The target is a DUF1330 domain-containing protein from Zhongshania, possibly just one domain of it: MPVYLLGQLQVKNWGWYKQYQEVTEALVKKHDGRYLVKSAQVDQLEGGSTPPSAVVVIEFPSVEHAQQWYQDPDYQPMIELRKISDVDTELLLVSGVSS

The starting design is an 82-residue minibinder: SMSAEEKYEEAEEKLERVADALGGFALIESLEISKSPLGPKEKARRLRAVVEEELRRAGSKASPEAVSEADEAFRLIDEVLQ

Here is the predicted structure of the unmutated complex.
């Protein structure tokens, strides 16, 4: 059953992004994931807080694939890159609807 | 003098630098366009559309340097289309 990685990022400076997306996209592919959304065009329809600067949605075949991606040793420097770049990040794994 | 293809390639390089400086939507889209299998003409056309949209949204917040380099790229593209 597929699962979805939902990412919401608050980005102040974009200098980190080129390296991050290049490495991270290759790792998503390595773990059989695919991007469904990768966007900085976010229209807030409701709510009072600041919307995210960027949103990602990545589909993985299973929770295990997504967890192995997140735990990949090659991904860890990219997590650190986000942190030192002051990118406020929320990452969630959620189940898709059953059919 | 520059050929049509050379003008598209130079415009592409300029627009990629502009998108990098602008960040956000422009940066994300420019990186997708850059890795596509498209030829120089189509890449330049798509990058132009992306940069024009981001400059429109940024308004006066866009740096003069980014605006100037984008305008140079637009002129190169316009020269080929005449």
């Amino acid at each position: 059953m597929p699962v979805y990685l939902l990412g919401q990022l608050q980005v102040k400076n974009w200098g980190w992004y080129k390296q991050y997306q290049e490495v991270t996209e290759a790792l998503v592919k390595k773990h059989d994931g695919r991007y469904l959304v990768k966007s900085a065009q976010v229209d807030q329809l409701e709510g009072g807080s600041t919307p995210p600067s960027a949103v990602v949605v990545i589909e993985f075949p299973s929770v295990e694939h997504a967890q192995q991606w997140y735990q990949d040793p090659d991904y860890q420097p990219m997590i650190e890159l986000r942190k030192i770049s002051d990118v406020d990040t929320e990452l969630l794994l959620v189940s898709g609807v059953s059919s | 003098s520059m050929s049509a293809e050379e003008k598209y390639e130079e415009a592409e390089e300029k627009l990629e630098r502009v998108a990098d400086a602008l960040g956000g939507f422009a940066l994300i889209e420019s990186l997708e366009i850059s890795k596509s299998p498209l030829g120089p003409k189509e890449k330049a056309r798509r990058l132009r559309a992306v940069v024009e949209e981001e400059l429109r949204r940024a308004g006066s917040k866009a740096s003069p340097e980014a605006v100037s380099e984008a305008d140079e790229a637009f002129r190169l593209i316009d020269e080929v289309l005449q």

The site includes the target's helical residues Tyr17, Lys18, Gln21 and Glu25, a loop bearing Trp14, and a strand and loop running from Lys38 to Asp43. The binder faces it with helix 2, where Phe25, Leu27, Ile28 and Leu31 provide packing and Glu32 and Lys35 form salt bridges. All structures and binding effects here come from computation, not measurement.

## Mutant 1

Binding with Leu27→Phe/Ile28→Gln/Leu31→Tyr is predicted to worsen sharply. All three original side chains pack against the target's Tyr17, and the mutant has no reliable bound structure. Two rings and a polar amide may fit poorly where branched aliphatic groups sat.

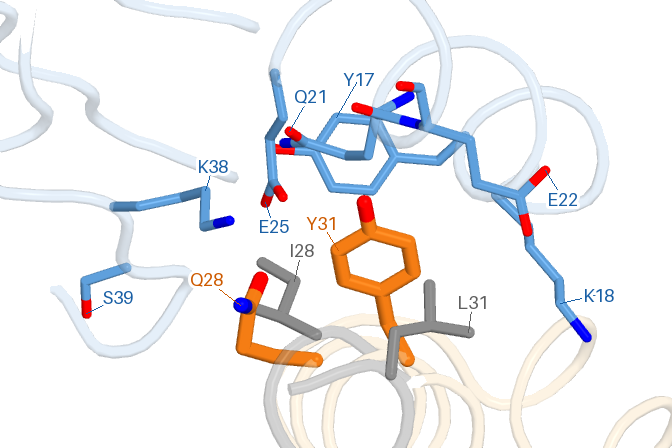
Leu31→Tyr and Ile28→Gln near the target's Tyr17, Lys18 and Lys38, with old side chains gray, new ones orange and target residues blue. Only one of the repeated predictions is pictured each time, with dashes for its possible hydrogen bonds; some don't hold up in repeat predictions, and the text doesn't count them.

## Mutant 2

Following Phe25→Tyr/Ile28→Phe/Leu31→Phe, the binder is expected to bind far less tightly. Its Ile28 normally nestles among the target's Trp14, Tyr17, Lys38 and Ala40. The replacements preserve hydrophobic character, yet no dependable pose emerges, suggesting that shape matters too.

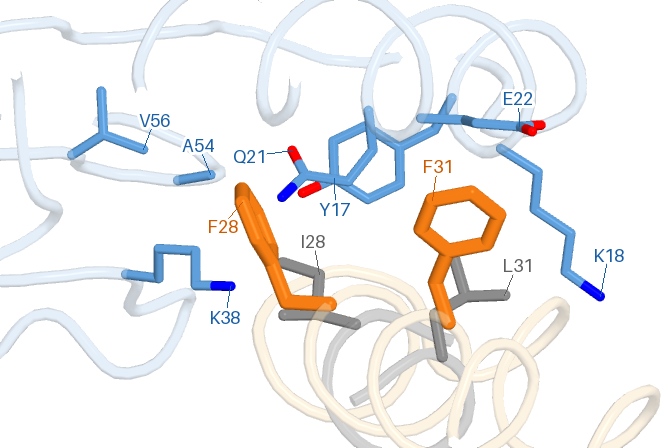
Ile28→Phe and Leu31→Phe with the target's Tyr17, Lys18 and Lys38.

## Mutant 3

In the computational screen, Gly24→Met/Ile28→Phe/Leu31→Arg is predicted to weaken binding greatly, leaving the new contacts uncertain. The binder's Gly24 only grazes the target's Trp14 and Ala40, so there may be little room for methionine. Arginine could also be repelled by the target's Lys18, which Leu31 packs against.

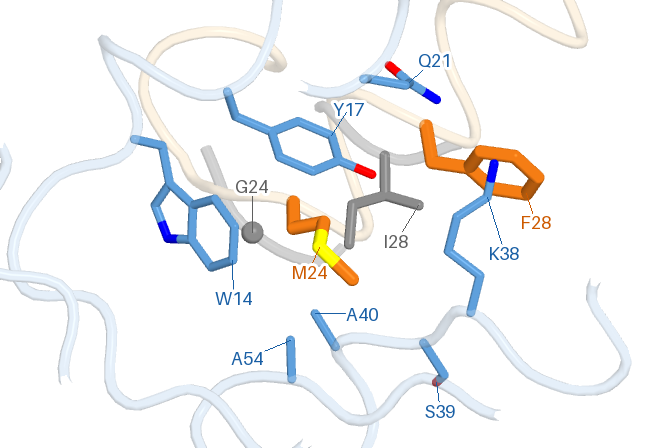
Ile28→Phe and Gly24→Met with the target's Trp14, Tyr17 and Ala40.

## Mutant 4

Modelled binding with Gly24→Ala/Phe25→Ala/Ile28→Phe worsens greatly, and no clear complex forms. The binder gives up the ring that rested on the target's Gln41. Ile28→Phe recurs here, which makes it a suspect, although it never appears alone.

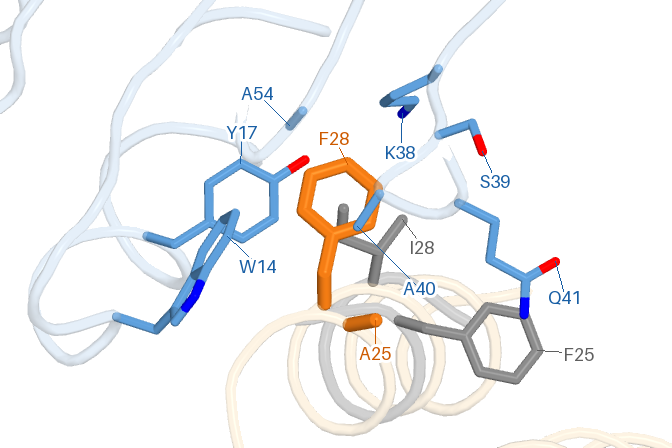
Ile28→Phe and Phe25→Ala with the target's Tyr17, Ala40 and Gln41.

## Mutant 5

Following Gly24→Val/Lys35→Phe/Arg57→Lys, the binder is predicted to hold the target much less tightly and cannot be placed reliably. Phenylalanine cannot replace the salt bridge from Lys35 to the target's Glu25, and valine may crowd the target's Trp14. The binder's Arg57 had only brushed the target's Gln41.

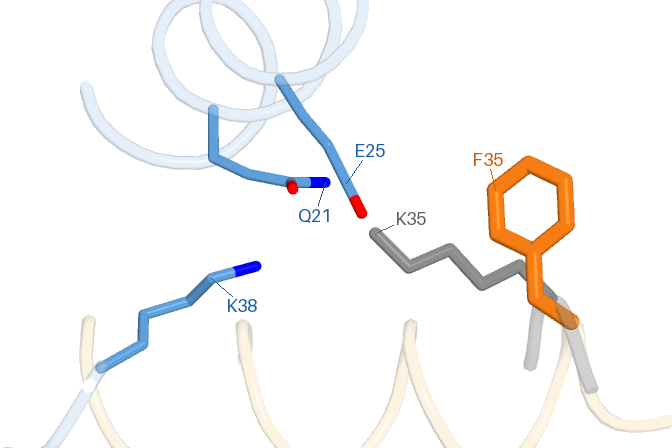
Lys35→Phe, laid onto the earlier design's pose, with the target's Gln21, Glu25 and Lys38.

## Mutant 6

The screen predicts that Gly23→Val/Phe25→His/Ser60→Gly strengthens binding. The binder's Val23 packs on the target's Trp14, which glycine hardly reached. Where Phe25 met only the target's Gln41, His25 also lies against Ser39 and Ala40 and hydrogen-bonds to the Ala40 backbone, something a phenyl ring cannot do. Position 60 makes no lasting contact either way.

Elsewhere, the binder's Ile28 gains contact with the target's Ser39, and its Glu54 hydrogen-bonds to the target's Gln41. No single mutation can take the credit, and all three carry forward in the best design so far.

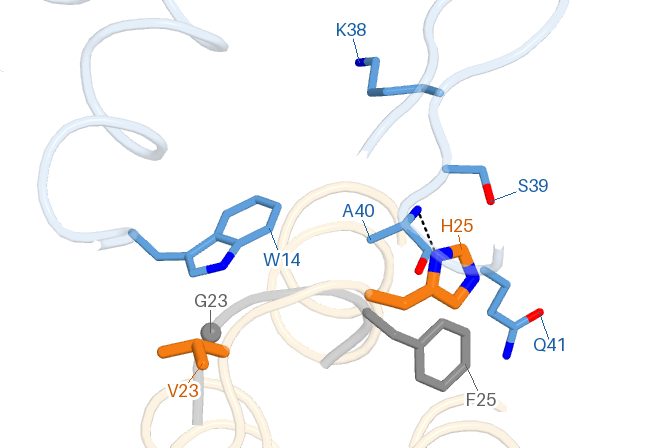
Phe25→His and Gly23→Val with the target's Trp14, Ser39, Ala40 and Gln41.

## Mutant 7

Binding with Gly24→Asp/Leu27→Glu/Leu31→Pro is computed to worsen severely, with no trustworthy pose. Two carboxylates replace residues facing the target's Trp14, where shedding their water would probably be costly. Proline lacks a backbone NH and may distort binder helix 2.

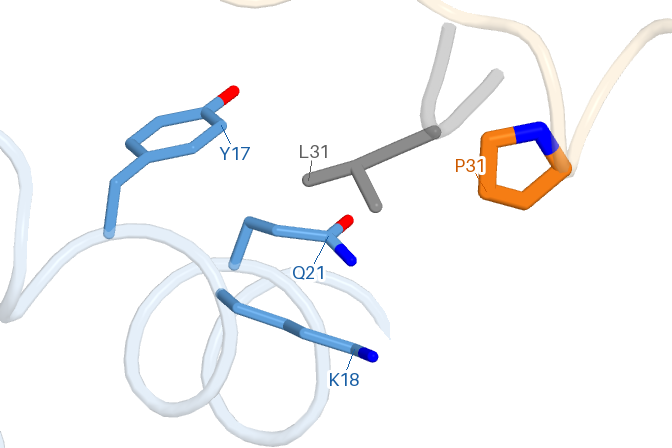
Leu31→Pro, laid onto the earlier design's pose, with the target's Tyr17, Lys18 and Gln21.

## Mutant 8

Following His25→Ser/Glu54→Thr/Arg57→Asn, we expect much weaker binding. In the best design so far, these residues reach the target's Ala40 backbone, Gln41 and Asp43 respectively, the last through a salt bridge. The mutant's placement is unresolved, perhaps because shortening all three removes too much support along one edge.

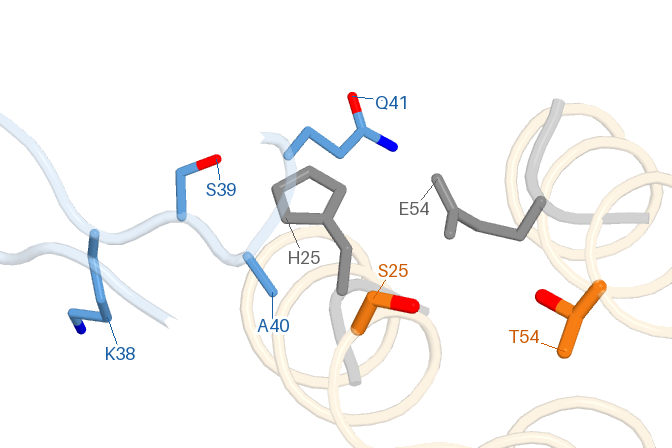
His25→Ser and Glu54→Thr with the target's Ser39, Ala40 and Gln41.

## Mutant 9

In the screen, Leu27→Phe/Ile28→Lys/Arg57→Leu is predicted to weaken binding drastically, and no credible complex emerges. Lysine would bring a positive charge into the snug site of Ile28, beside the target's Lys38. Leucine cannot maintain the salt bridge to the target's Asp43.

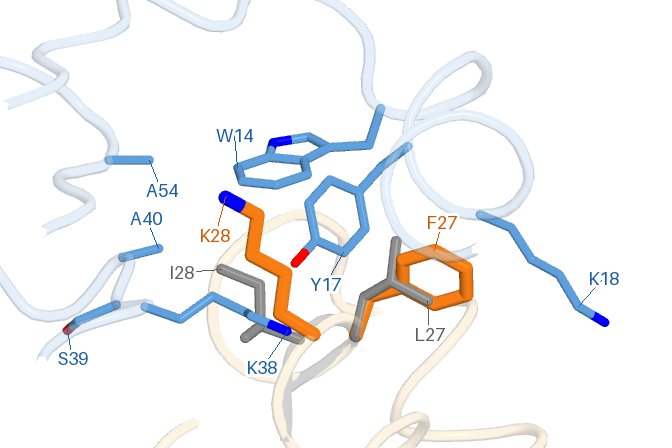
Ile28→Lys and Leu27→Phe, laid onto the earlier design's pose, with the target's Trp14, Tyr17 and Lys38.

## Mutant 10

Predicted binding with Gly24→Tyr/His25→Tyr/Glu32→Arg worsens greatly, leaving the pose in doubt. The binder's Glu32 pairs with the target's Lys38 while sitting near the target's Glu25, so reversing its charge could swap one repulsion for another. Two adjacent tyrosines may also crowd the target's Ala40.

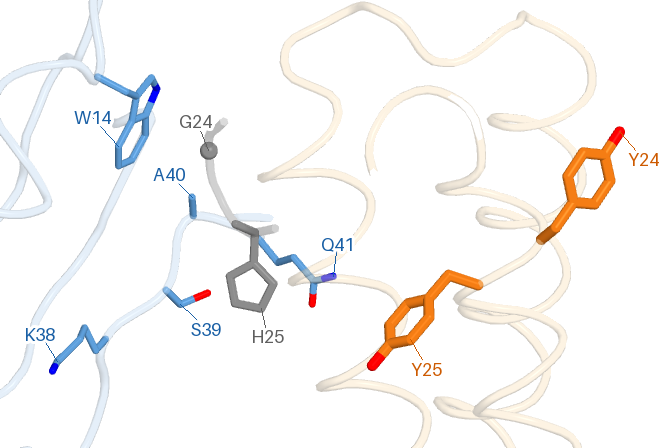
His25→Tyr and Gly24→Tyr, laid onto the earlier design's pose, with the target's Trp14, Ala40 and Gln41.

## Mutant 11

Following Ile28→Glu/Lys35→Arg/Glu54→Asp, the binder is expected to bind far more weakly, with no settled position. Two mutations conserve charge, though they may disturb the hydrogen bonds from Lys35 and Glu54 to the target's Gln21 and Gln41. The likelier problem is a carboxylate where Ile28 packed against the target's aromatic rings.

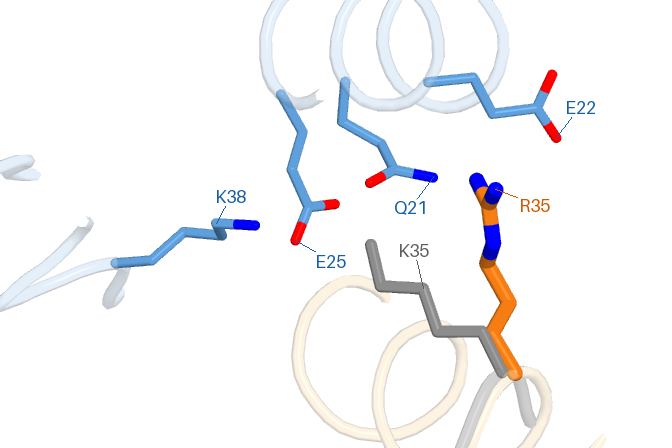
Lys35→Arg, laid onto the earlier design's pose, with the target's Gln21, Glu25 and Lys38.

## Mutant 12

The screen predicts that Ala4→Glu/Val67→Arg/Ala73→Phe strengthens binding. None of these positions, in helices 1 and 4, touches the target steadily before or after. The binder's Glu16 now packs on the target's Trp14 and Gly15 and hydrogen-bonds to the Gly15 backbone. Meanwhile, Val23 leaves the target's Trp14, and the hydrogen bonds from Lys35 and Glu54 disappear.

The effect is presumably indirect, perhaps a shift in how the binder's helices settle. This becomes the best design so far.

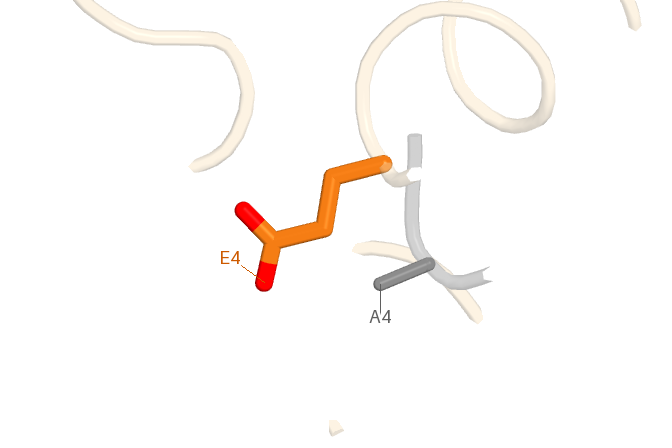
Ala4→Glu, with the old binder laid onto the new pose and no target residue near enough to draw.

## Mutant 13

Binding with His25→Phe/Ile28→Phe/Leu31→Phe is predicted to worsen steeply, without a convincing pose. Phenylalanine cannot make the hydrogen bond to the target's Ala40, but the starting design docked with Phe25. Suspicion therefore falls on positions 28 and 31, as in mutant 2.

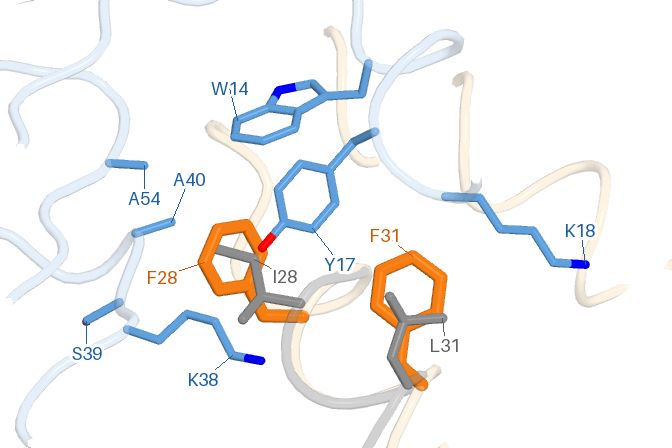
Ile28→Phe and Leu31→Phe with the target's Trp14, Tyr17, Lys18 and Lys38.

## Mutant 14

Following His25→Ala/Ser36→Glu/Pro37→Asp, the binder is expected to bind about as tightly as the best design so far, which we keep. Ala25 still touches the target's Gln41 but loses Ser39, Ala40 and the backbone hydrogen bond. Contacts from the binder's Glu16, Val23 and Leu31 also thin out, and loop positions 36 and 37 stay off the interface. Either histidine is dispensable or the added acids compensate; the contacts cannot tell us which.

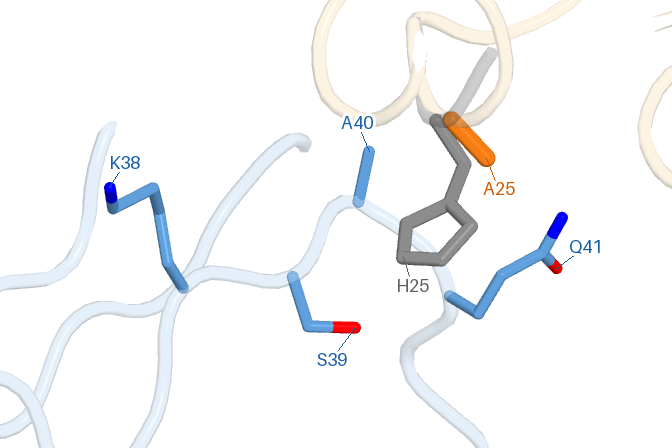
His25→Ala with the target's Ser39, Ala40 and Gln41.

## Mutant 15

In the screen, Lys14→Gln/Ser34→Asp/Pro37→Asp is predicted to strengthen binding. None of these binder positions has a steady target contact, old or new, and Glu16 loses its hydrogen bond to the target's Gly15. Contacts do not explain the gain, though a more negative binder might suit the site's lysines. This becomes the best design so far.

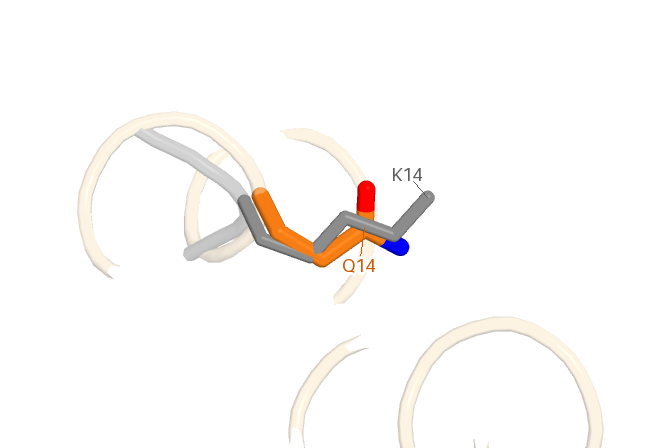
Lys14→Gln, with no target residue near enough to draw.

## Mutant 16

Modelled binding with Ala19→Pro/His25→Leu/Leu31→Arg worsens sharply, and the docking is uncertain. Proline may bend helix 1 where Ala19 packs on the target's Trp14. Leucine lacks histidine's hydrogen-bonding ring, and arginine again puts positive charge near the target's Lys18.

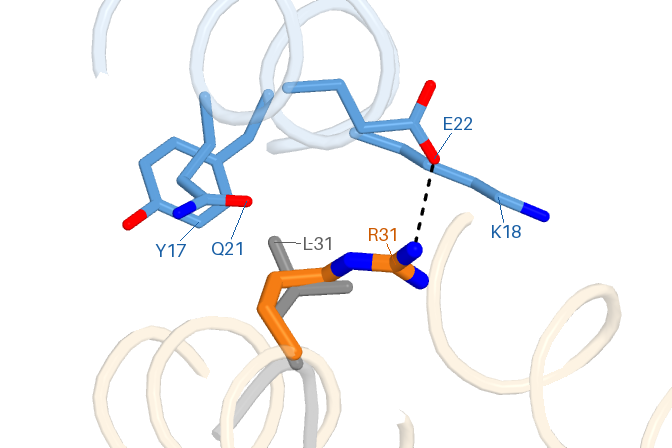
Leu31→Arg with the target's Tyr17, Lys18 and Gln21.

## Mutant 17

Following Val23→Ile/Gly24→Ala/Glu32→Asp, the binder is predicted to bind much less tightly. Asp32 keeps both the salt bridge to the target's Lys38 and the close approach to its Glu25. Ala24 now packs on the target's Trp14, but Ile23 loses valine's contact with Ala40, and the binder's Glu16 comes away from the target's Trp14 and Gly15. Even an added methyl at position 24 may nudge the partners apart, although the three mutations cannot be separated.

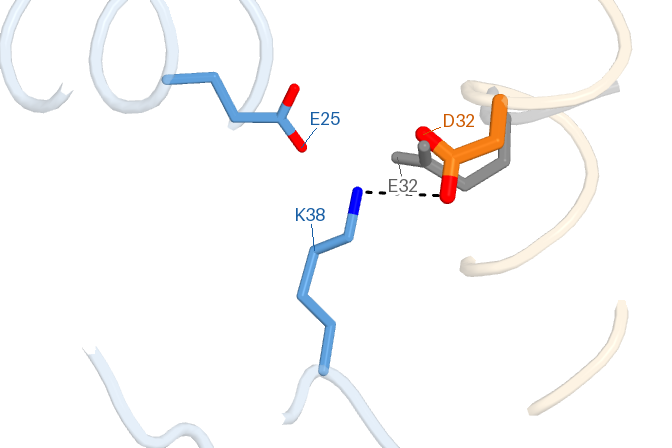
Glu32→Asp with the target's Glu25 and Lys38.

## The final design

The best design overall is mutant 15, which includes the mutations of mutants 6 and 12. It is predicted to bind far better than the starting design, with a confidently modelled interface: SMSEEEKYEEAEEQLERVADALVGHALIESLEIDKSDLGPKEKARRLRAVVEEELRRAGGKASPEARSEADEFFRLIDEVLQ

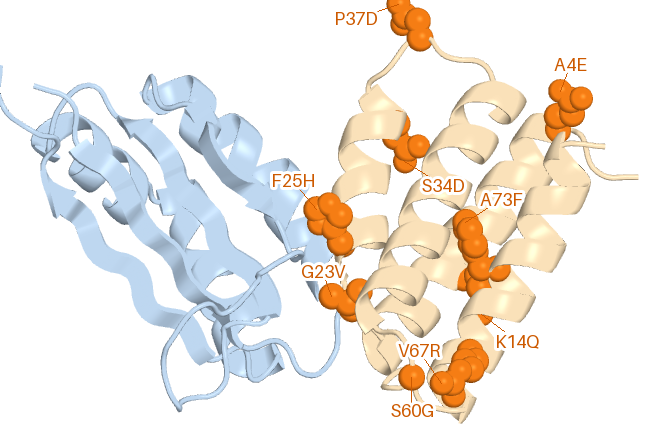
The final complex, with the target pale blue, the binder pale orange and side chains that differ from the start as orange spheres.

The predictions favor a branched aliphatic core of binder Leu27, Ile28 and Leu31 against the target's Tyr17 and its neighbors, with glycine at 24. The binder's Glu16 and Ala19 also pack on the target's Trp14, and Asp20 hydrogen-bonds to its backbone. Val23 and His25 cover the target's Ala40, although alanine at 25 is tolerated in one combination. Around this core, the favored design pairs binder Glu32, Lys35 and Arg57 with target Lys38, Glu25 and Asp43 respectively.

Positions away from the interface are worth varying, since two predicted gains arise there. The predictions argue against rings or charges in the aliphatic core, any side chain at 24, and proline in the contacting helices, bearing in mind that each appears only alongside other mutations.